Interviewer: The target is an IreB family regulatory phosphoprotein from Acidaminococcaceae: MSRTTQETTMFKPVPESKSVSETIREVAEALTEKGYNPIDQLAGYLLSGDPAYVTSYKDARLKIRRFERYELIEALLQAYLEGTERR

The starting nanobody, numbered sequentially along its chain, is: EVQLVESGGGLVQPGGSLRLSCAASGFTFSAGFNSWVRQAPGKGLEWIGRIDKPGFTSYNPSLKSLVTISRDNSKNTLYLQMNSLRAEDTATYYCARKEDIDDPLGYWGQGTTVTVSS

Folding the sequences together gives this model.
Amino acid sequence: MSRTTQETTMFKPVPESKSVSETIREVAEALTEKGYNPIDQLAGYLLSGDPAYVTSYKDARLKIRRFERYELIEALLQAYLEGTERR
Amino acid sequence: EVQLVESGGGLVQPGGSLRLSCAASGFTFSAGFNSWVRQAPGKGLEWIGRIDKPGFTSYNPSLKSLVTISRDNSKNTLYLQMNSLRAEDTATYYCARKEDIDDPLGYWGQGTTVTVSS
């Protein structure tokens, strides 16, 4: 018998929550709508850890902070490597 | 106290180049978002670009091929290199700063004037 009771008293895991990929897209769209280059702002955030790079417009700052930076980097690398699999 | 002082403006021929400087005191350019902004006579403000904490630059896409922003942390000085200048580049050039991408630029220098005239 595992300690599943403790896990069931928590909020459910995020199968209904947005994926990392969806979050990155939404944040990029919010940045673009505010007139910023989303690549520049997201790169600045990932390099510095400073959330001041990401606008609060449409809650983009809150959305991107839902994930650790390493989770964001892993998702981006996975997407890139999948796009270059033809080797 | 925070101060920004621009210099290096002047008269330049079309096709010429010019490097503007912004000396800072009361803070270091290794912090915050530090921008160049210009205002042509009778026109609104036009953001040129910025440099941030890790030294990452971001530019106005319409000006990107004409300008380069750099920083010398040992002199606490921000630079704007401008090339292939034209009459429409005539403006007062300001350095300005903010702490958060959502904030307005709250600290401004006095500006330095560049005139491009044939």

Designer: Every structure and effect described here comes from a computed prediction of the interface rather than a measurement.

Interviewer: The first swap is S58D in the binder's CDR2, where Ser58 only grazes target Asp40. What happens?

Designer: Predicted binding is about the same, so the parent sequence, our running best, keeps serine. Asp58 finds no lasting partner, although elsewhere binder Pro54 meets target Tyr53 and binder Asp102 hydrogen-bonds to target Tyr36.

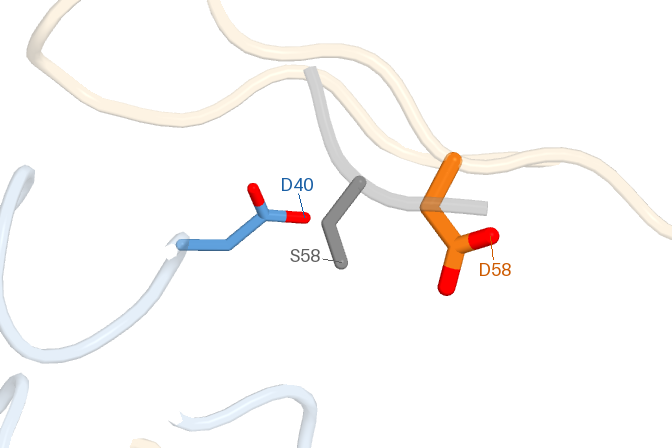
S58D is shown near target Asp40, with the old side chain gray, the new one orange and target residues blue. The close-ups each come from a single predicted structure, whose polar contacts are dashed; the description keeps to bonds found in a majority of the models.

Interviewer: In CDR1, Phe33 rests against target Ala52 and Tyr53. What does F33W do?

Designer: It is predicted to improve binding and joins the parent sequence. Trp33 keeps both contacts and adds a hydrogen bond to target Gln41, probably using the ring NH that phenylalanine lacks. Binder Arg50 and Lys98 also gain contacts with target Tyr36.

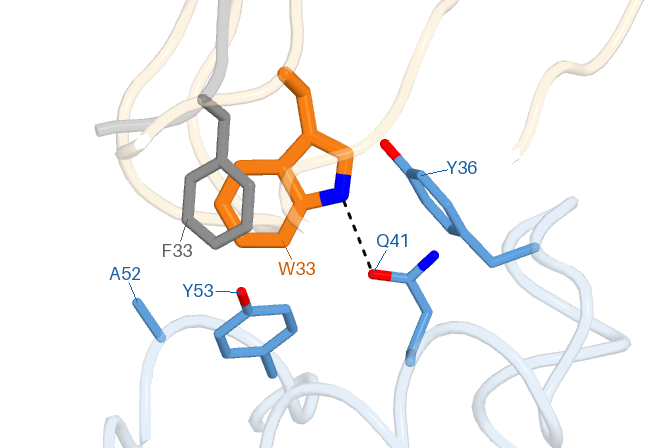
F33W is shown with target Tyr36, Gln41, Ala52 and Tyr53.

Interviewer: So Arg50 in CDR2 now lies against target Tyr36. How about R50M?

Designer: Predicted binding is far weaker, and the binder has no reliable placement. Methionine is long and flexible too, so arginine's charged, hydrogen-bonding tip may be what matters.

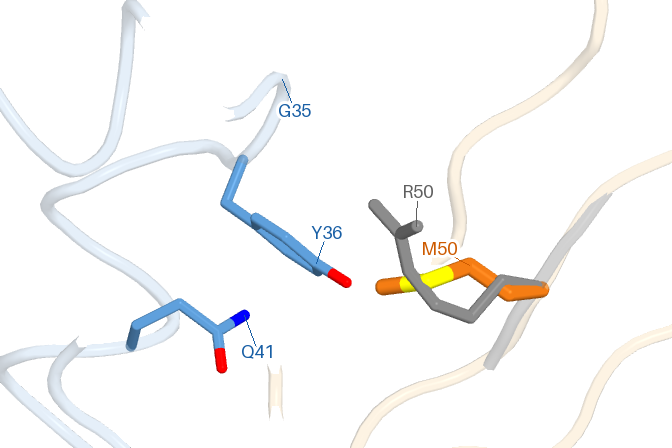
R50M is overlaid on the parent's pose beside target Gly35, Tyr36 and Gln41.

Interviewer: And R50I, at the same contact with target Tyr36?

Designer: It also comes out far behind in the prediction, with no convincing docking. A branched hydrophobic side chain apparently cannot replace that tip either, so Arg50 stays.

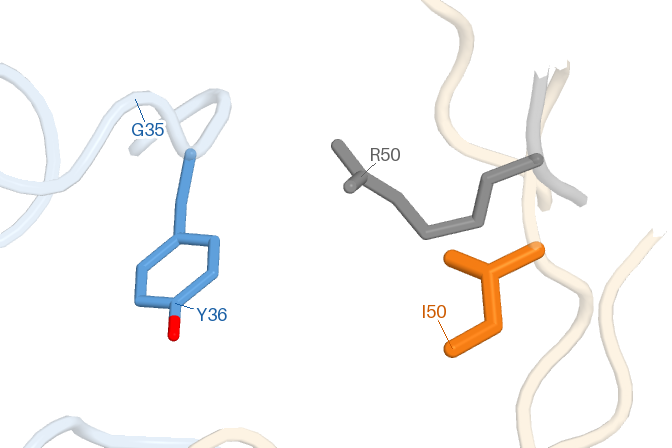
R50I appears with target Gly35 and Tyr36.

Interviewer: Ile101 in CDR3 nestles among target Tyr36, Gln41 and Ala52 through Thr55, with backbone hydrogen bonds to Tyr36 and Ala52. What follows from I101P?

Designer: The modelled interface deteriorates sharply, leaving the pose uncertain. Proline changes the side chain's shape, constrains the loop and removes the backbone NH, any of which could spoil such a close fit.

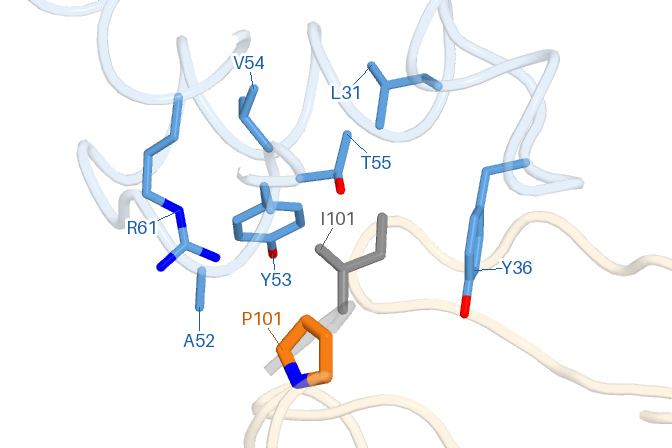
I101P is overlaid on the parent's pose among target residues including Tyr36, Ala52 and Tyr53.

Interviewer: Take P54I with D102N. Binder Pro54 touches target Tyr53, while binder Asp102 hydrogen-bonds to target Thr55 and the Ser56 backbone and forms a salt bridge with Arg61.

Designer: Predicted affinity decreases greatly, and no dependable complex emerges. Asparagine lacks the charge for that salt bridge, but the two swaps' effects cannot be separated.

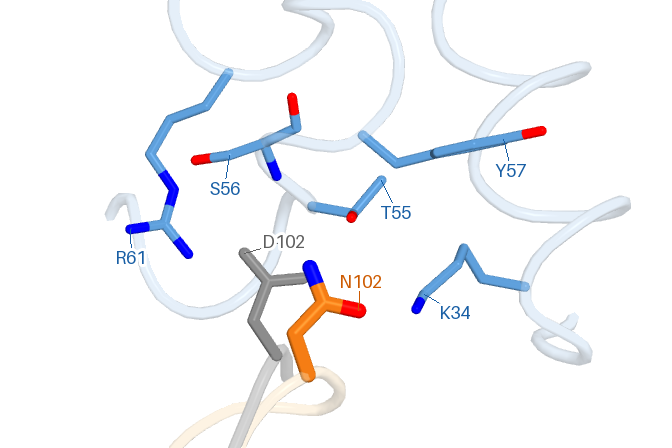
D102N is overlaid on the parent's pose near target Thr55, Ser56 and Arg61.

Interviewer: Asp100 in CDR3 also pairs with target Arg61 and touches Ala52. What about D100E?

Designer: This variant comes out behind in the prediction. Glu100 keeps both interactions, but binder Ile101 loses touch with target Val54. The extra carbon may nudge the loop out of position.

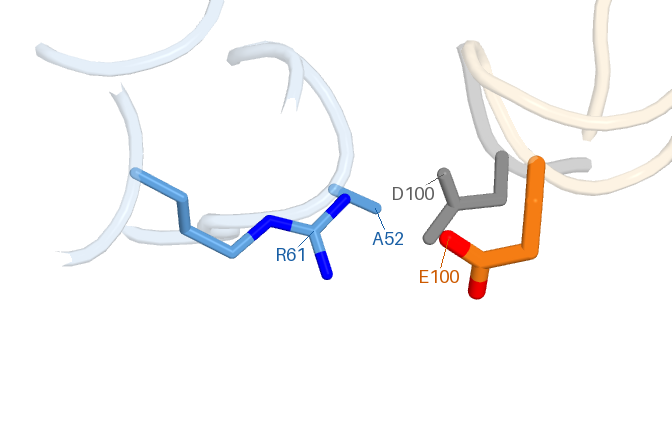
D100E is shown with target Ala52 and Arg61.

Interviewer: Asp52 in CDR2 hydrogen-bonds to target Gln41. How does D52Y fare?

Designer: It is predicted to impair binding. Tyr52 retains the bond and leans on target Gln41 and Tyr53, but binder Lys53 loses a salt bridge to target Asp50, and binder Pro54 leaves target Tyr53. The ring probably crowds its neighbours.

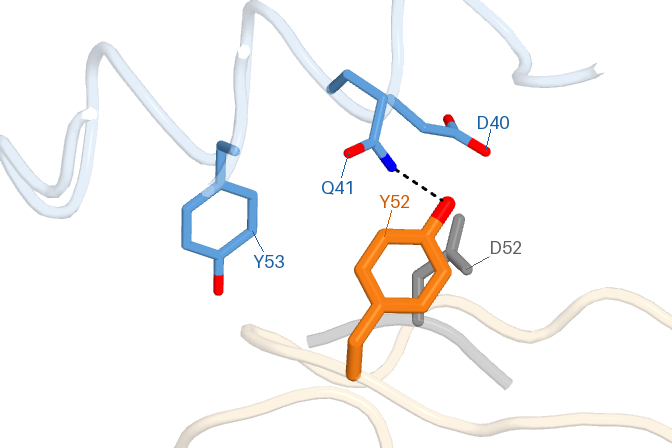
D52Y appears beside target Asp40, Gln41 and Tyr53.

Interviewer: Now F29S with P54F. Binder Phe29 has no consistent target contact, and Pro54 sits against target Tyr53.

Designer: Predicted binding is stronger, and both swaps enter the parent sequence. Phe54 spreads across target Gly44, Leu47, Ser48 and Tyr53. Ser29 only brushes target Asp50, but binder Ser30 and the Ala31 backbone now hydrogen-bond to it. Broader packing, a repositioned CDR1 or both could be responsible, despite binder Lys53 losing its salt bridge.

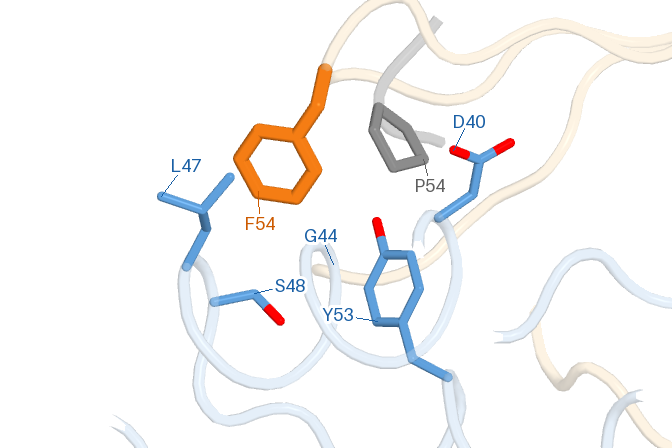
P54F is shown with target Asp40, Gly44, Leu47, Ser48 and Tyr53.

Interviewer: What about K53V with D100T? Binder Lys53 now just skims target Ser48 and Tyr53, while Asp100 still engages target Ala52 and Arg61.

Designer: The pair falls far behind in the prediction, without a trustworthy pose. Losing the charge facing target Arg61 is a plausible cause, though valine may contribute.

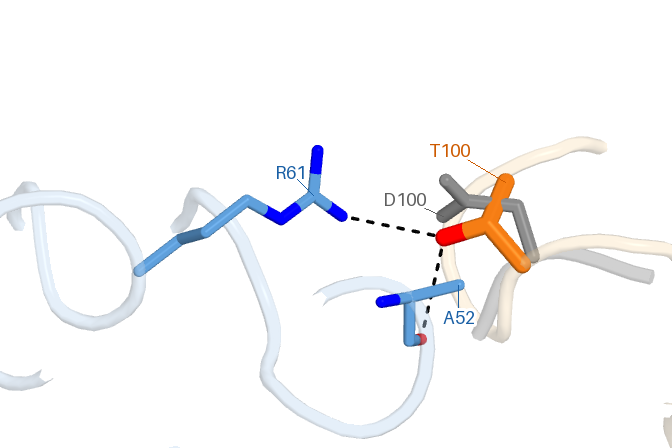
D100T appears with target Ala52 and Arg61.

Interviewer: Glu99 in CDR3 hardly reaches target Ala52. What does E99D do?

Designer: Predicted affinity decreases. Asp99 is just as peripheral, yet binder Ala31 loses its bond to target Asp50, and binder Ile101 its contact with target Val54. The effect may be indirect, through loop shape.

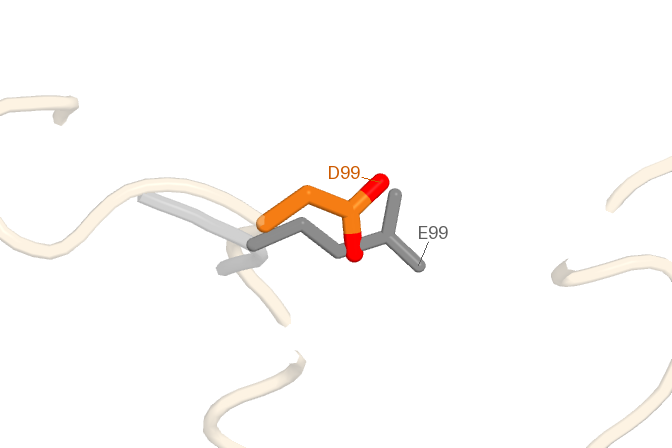
E99D is shown with no target residue close enough to draw.

Interviewer: Next door, binder Lys98 hydrogen-bonds to target Tyr36. And K98H?

Designer: The modelled interface deteriorates. His98 makes no persistent target contact, probably because it lacks lysine's reach. A new bond from binder Asp52 to target Tyr53 apparently does not compensate.

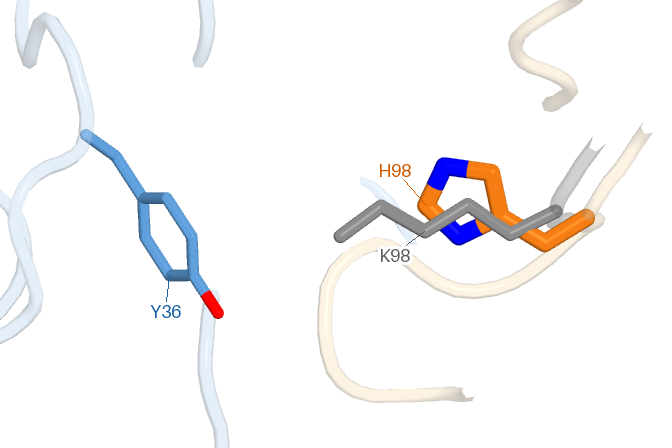
K98H is shown beside target Tyr36.

Interviewer: Consider G32A with I101L. Binder Gly32 lightly touches target Tyr53, and Ile101 fills the site around target Tyr36 and Ala52.

Designer: Predicted binding is much weaker, and the binder's placement is unresolved. Alanine might strain CDR1, or leucine might fit poorly; this variant cannot tell us which.

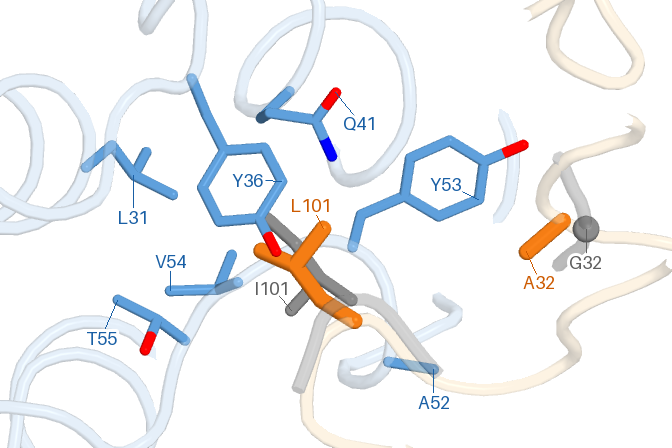
I101L and G32A appear with target residues including Tyr36, Gln41, Ala52 and Tyr53.

Interviewer: Back to binder Lys53, with its faint contacts to target Ser48 and Tyr53. What happens with K53S?

Designer: Predicted affinity increases greatly, making this the parent sequence. Ser53 merely grazes target Tyr53, and binder Ala31 loses its bond to target Asp50, so the contacts do not explain the gain.

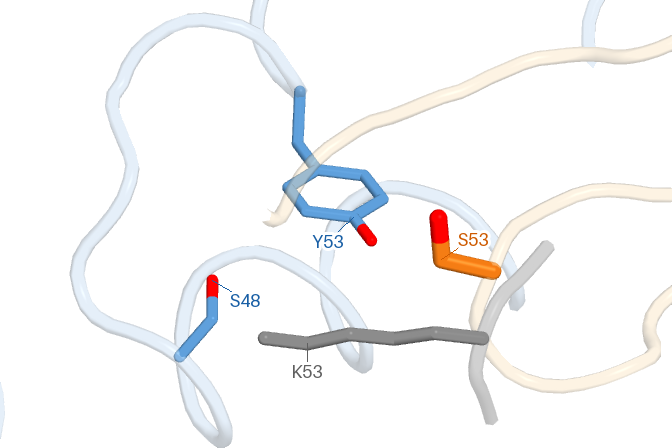
K53S is shown with target Ser48 and Tyr53.

Interviewer: How about W33Y with F54V? Binder Trp33 bonds to target Gln41 and touches Tyr53, while binder Phe54 covers target Gly44, Leu47 and Tyr53.

Designer: Together they are predicted to impair binding severely, with no clear docking. Both shrink side chains around target Tyr53, which may leave it poorly covered, but neither can be blamed alone.

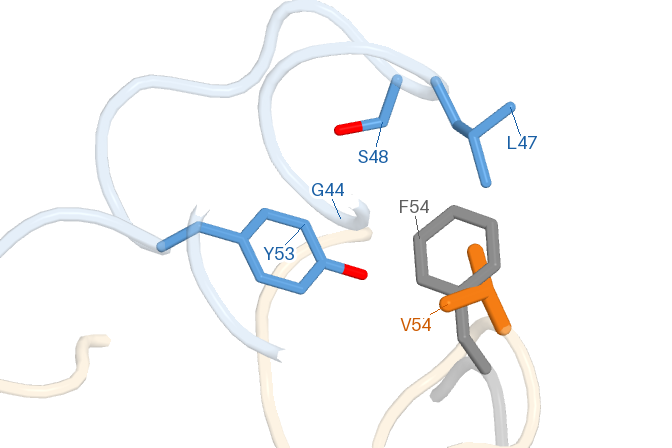
F54V appears with target Gly44, Leu47, Ser48 and Tyr53.

Interviewer: Phe56 in CDR2 lies against target Asp40. What does F56R give?

Designer: Far weaker predicted binding. Arg56 still touches that aspartate but forms no salt bridge, and binder Arg50 loses a hydrogen bond to the backbone of target Gly35. An aromatic ring may support this edge better than a flexible, charged chain.

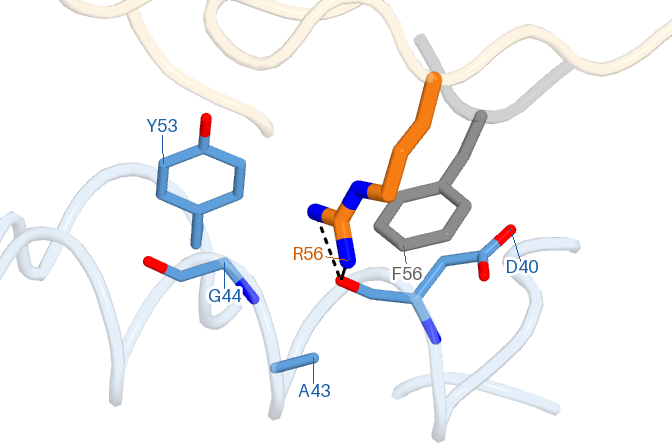
F56R is shown with target Asp40, Ala43, Gly44 and Tyr53.

Interviewer: And I101L alone? Binder Ile101 still contacts target Tyr36, Gln41 and Ala52 through Thr55.

Designer: It comes out far behind in the prediction and lacks a reliable pose. Leucine matches isoleucine in size and is similarly hydrophobic, so the site seems sensitive to where the side chain branches.

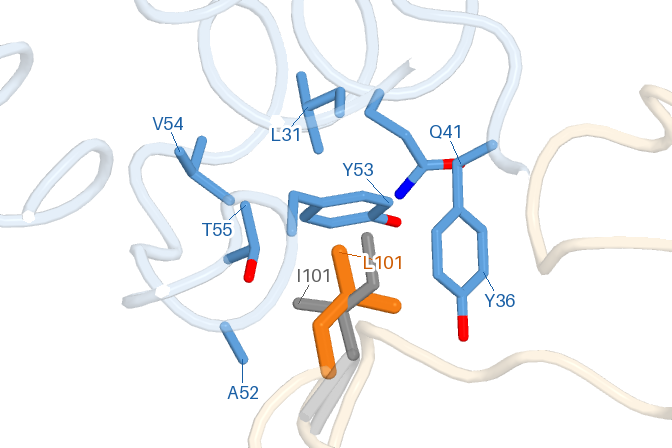
I101L appears among target residues including Leu31, Tyr36, Ala52 and Tyr53.

Interviewer: Binder Asp102 engages target Thr55, Ser56 and Arg61. What about D102I?

Designer: Predicted affinity decreases steeply, with no credible arrangement of the complex. Isoleucine offers neither charge nor side-chain hydrogen bonds. A need for the carboxylate would also fit the earlier variant containing D102N.

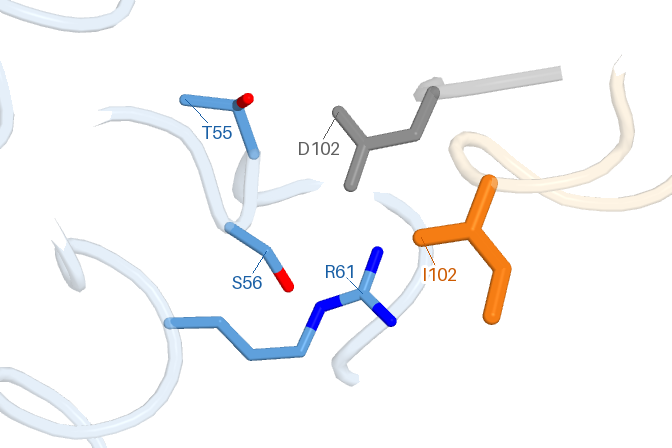
D102I is overlaid on the parent's pose beside target Thr55, Ser56 and Arg61.

Interviewer: What does D52H do, where binder Asp52 bonds to target Gln41?

Designer: The modelled interface deteriorates badly, and the pose becomes doubtful. As with tyrosine, a ring seems a poor substitute for a small acidic side chain here.

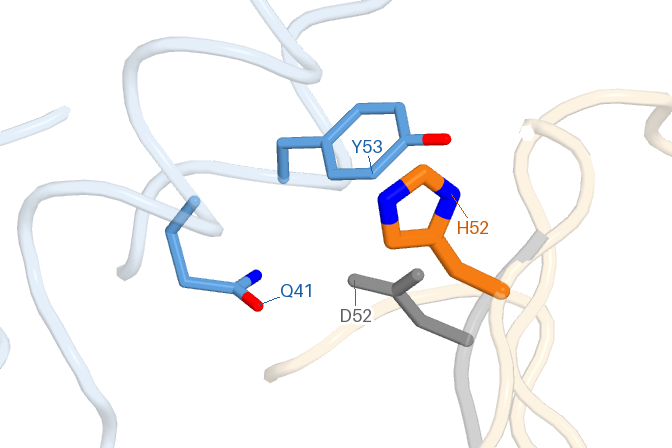
D52H is shown with target Gln41 and Tyr53.

Interviewer: Which design is best overall?

Designer: The one carrying F29S, F33W, K53S and P54F. Its interface is confidently modelled, and its predicted binding is far stronger than at the start: EVQLVESGGGLVQPGGSLRLSCAASGFTSSAGWNSWVRQAPGKGLEWIGRIDSFGFTSYNPSLKSLVTISRDNSKNTLYLQMNSLRAEDTATYYCARKEDIDDPLGYWGQGTTVTVSS

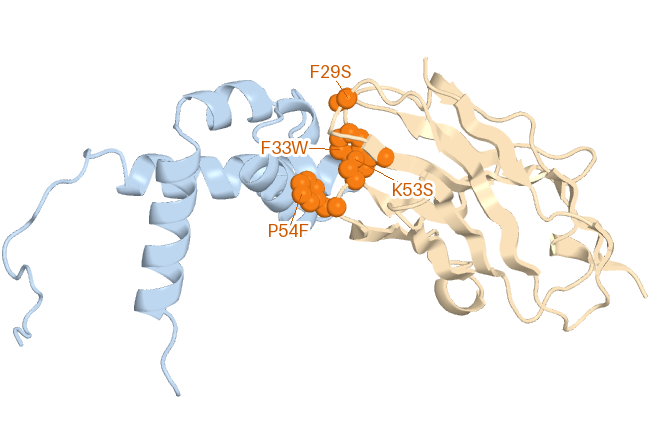
The whole final complex shows the target in pale blue and the binder in pale orange, with side chains that differ from the start as orange spheres.

Interviewer: What does this target want from a binder?

Designer: In CDR3, the predictions favor isoleucine at 101, fitted between target Tyr36 and the stretch from Ala52 to Thr55. It is flanked by aspartates at binder positions 100 and 102, both paired with target Arg61. Long, basic side chains at binder positions 50 and 98 engage target Tyr36.

They also favor aromatics in the other loops: binder Trp33 and Phe54 around target Tyr53, and binder Phe56 against target Asp40. Binder Trp33 and Asp52 hydrogen-bond to target Gln41, and binder Ser29 and Ser30 to target Asp50, although Ser29 and Phe54 are supported only as a pair. Serine is strongly preferred to lysine at binder position 53, despite scant contact.

The predictions argue against leucine or proline at binder position 101, hydrophobic replacements at 50 or 102, rings at 52, arginine at 56 and histidine at 98. Even exchanging aspartate and glutamate at 99 or 100 weakens predicted binding, so side-chain length appears to matter as well as charge.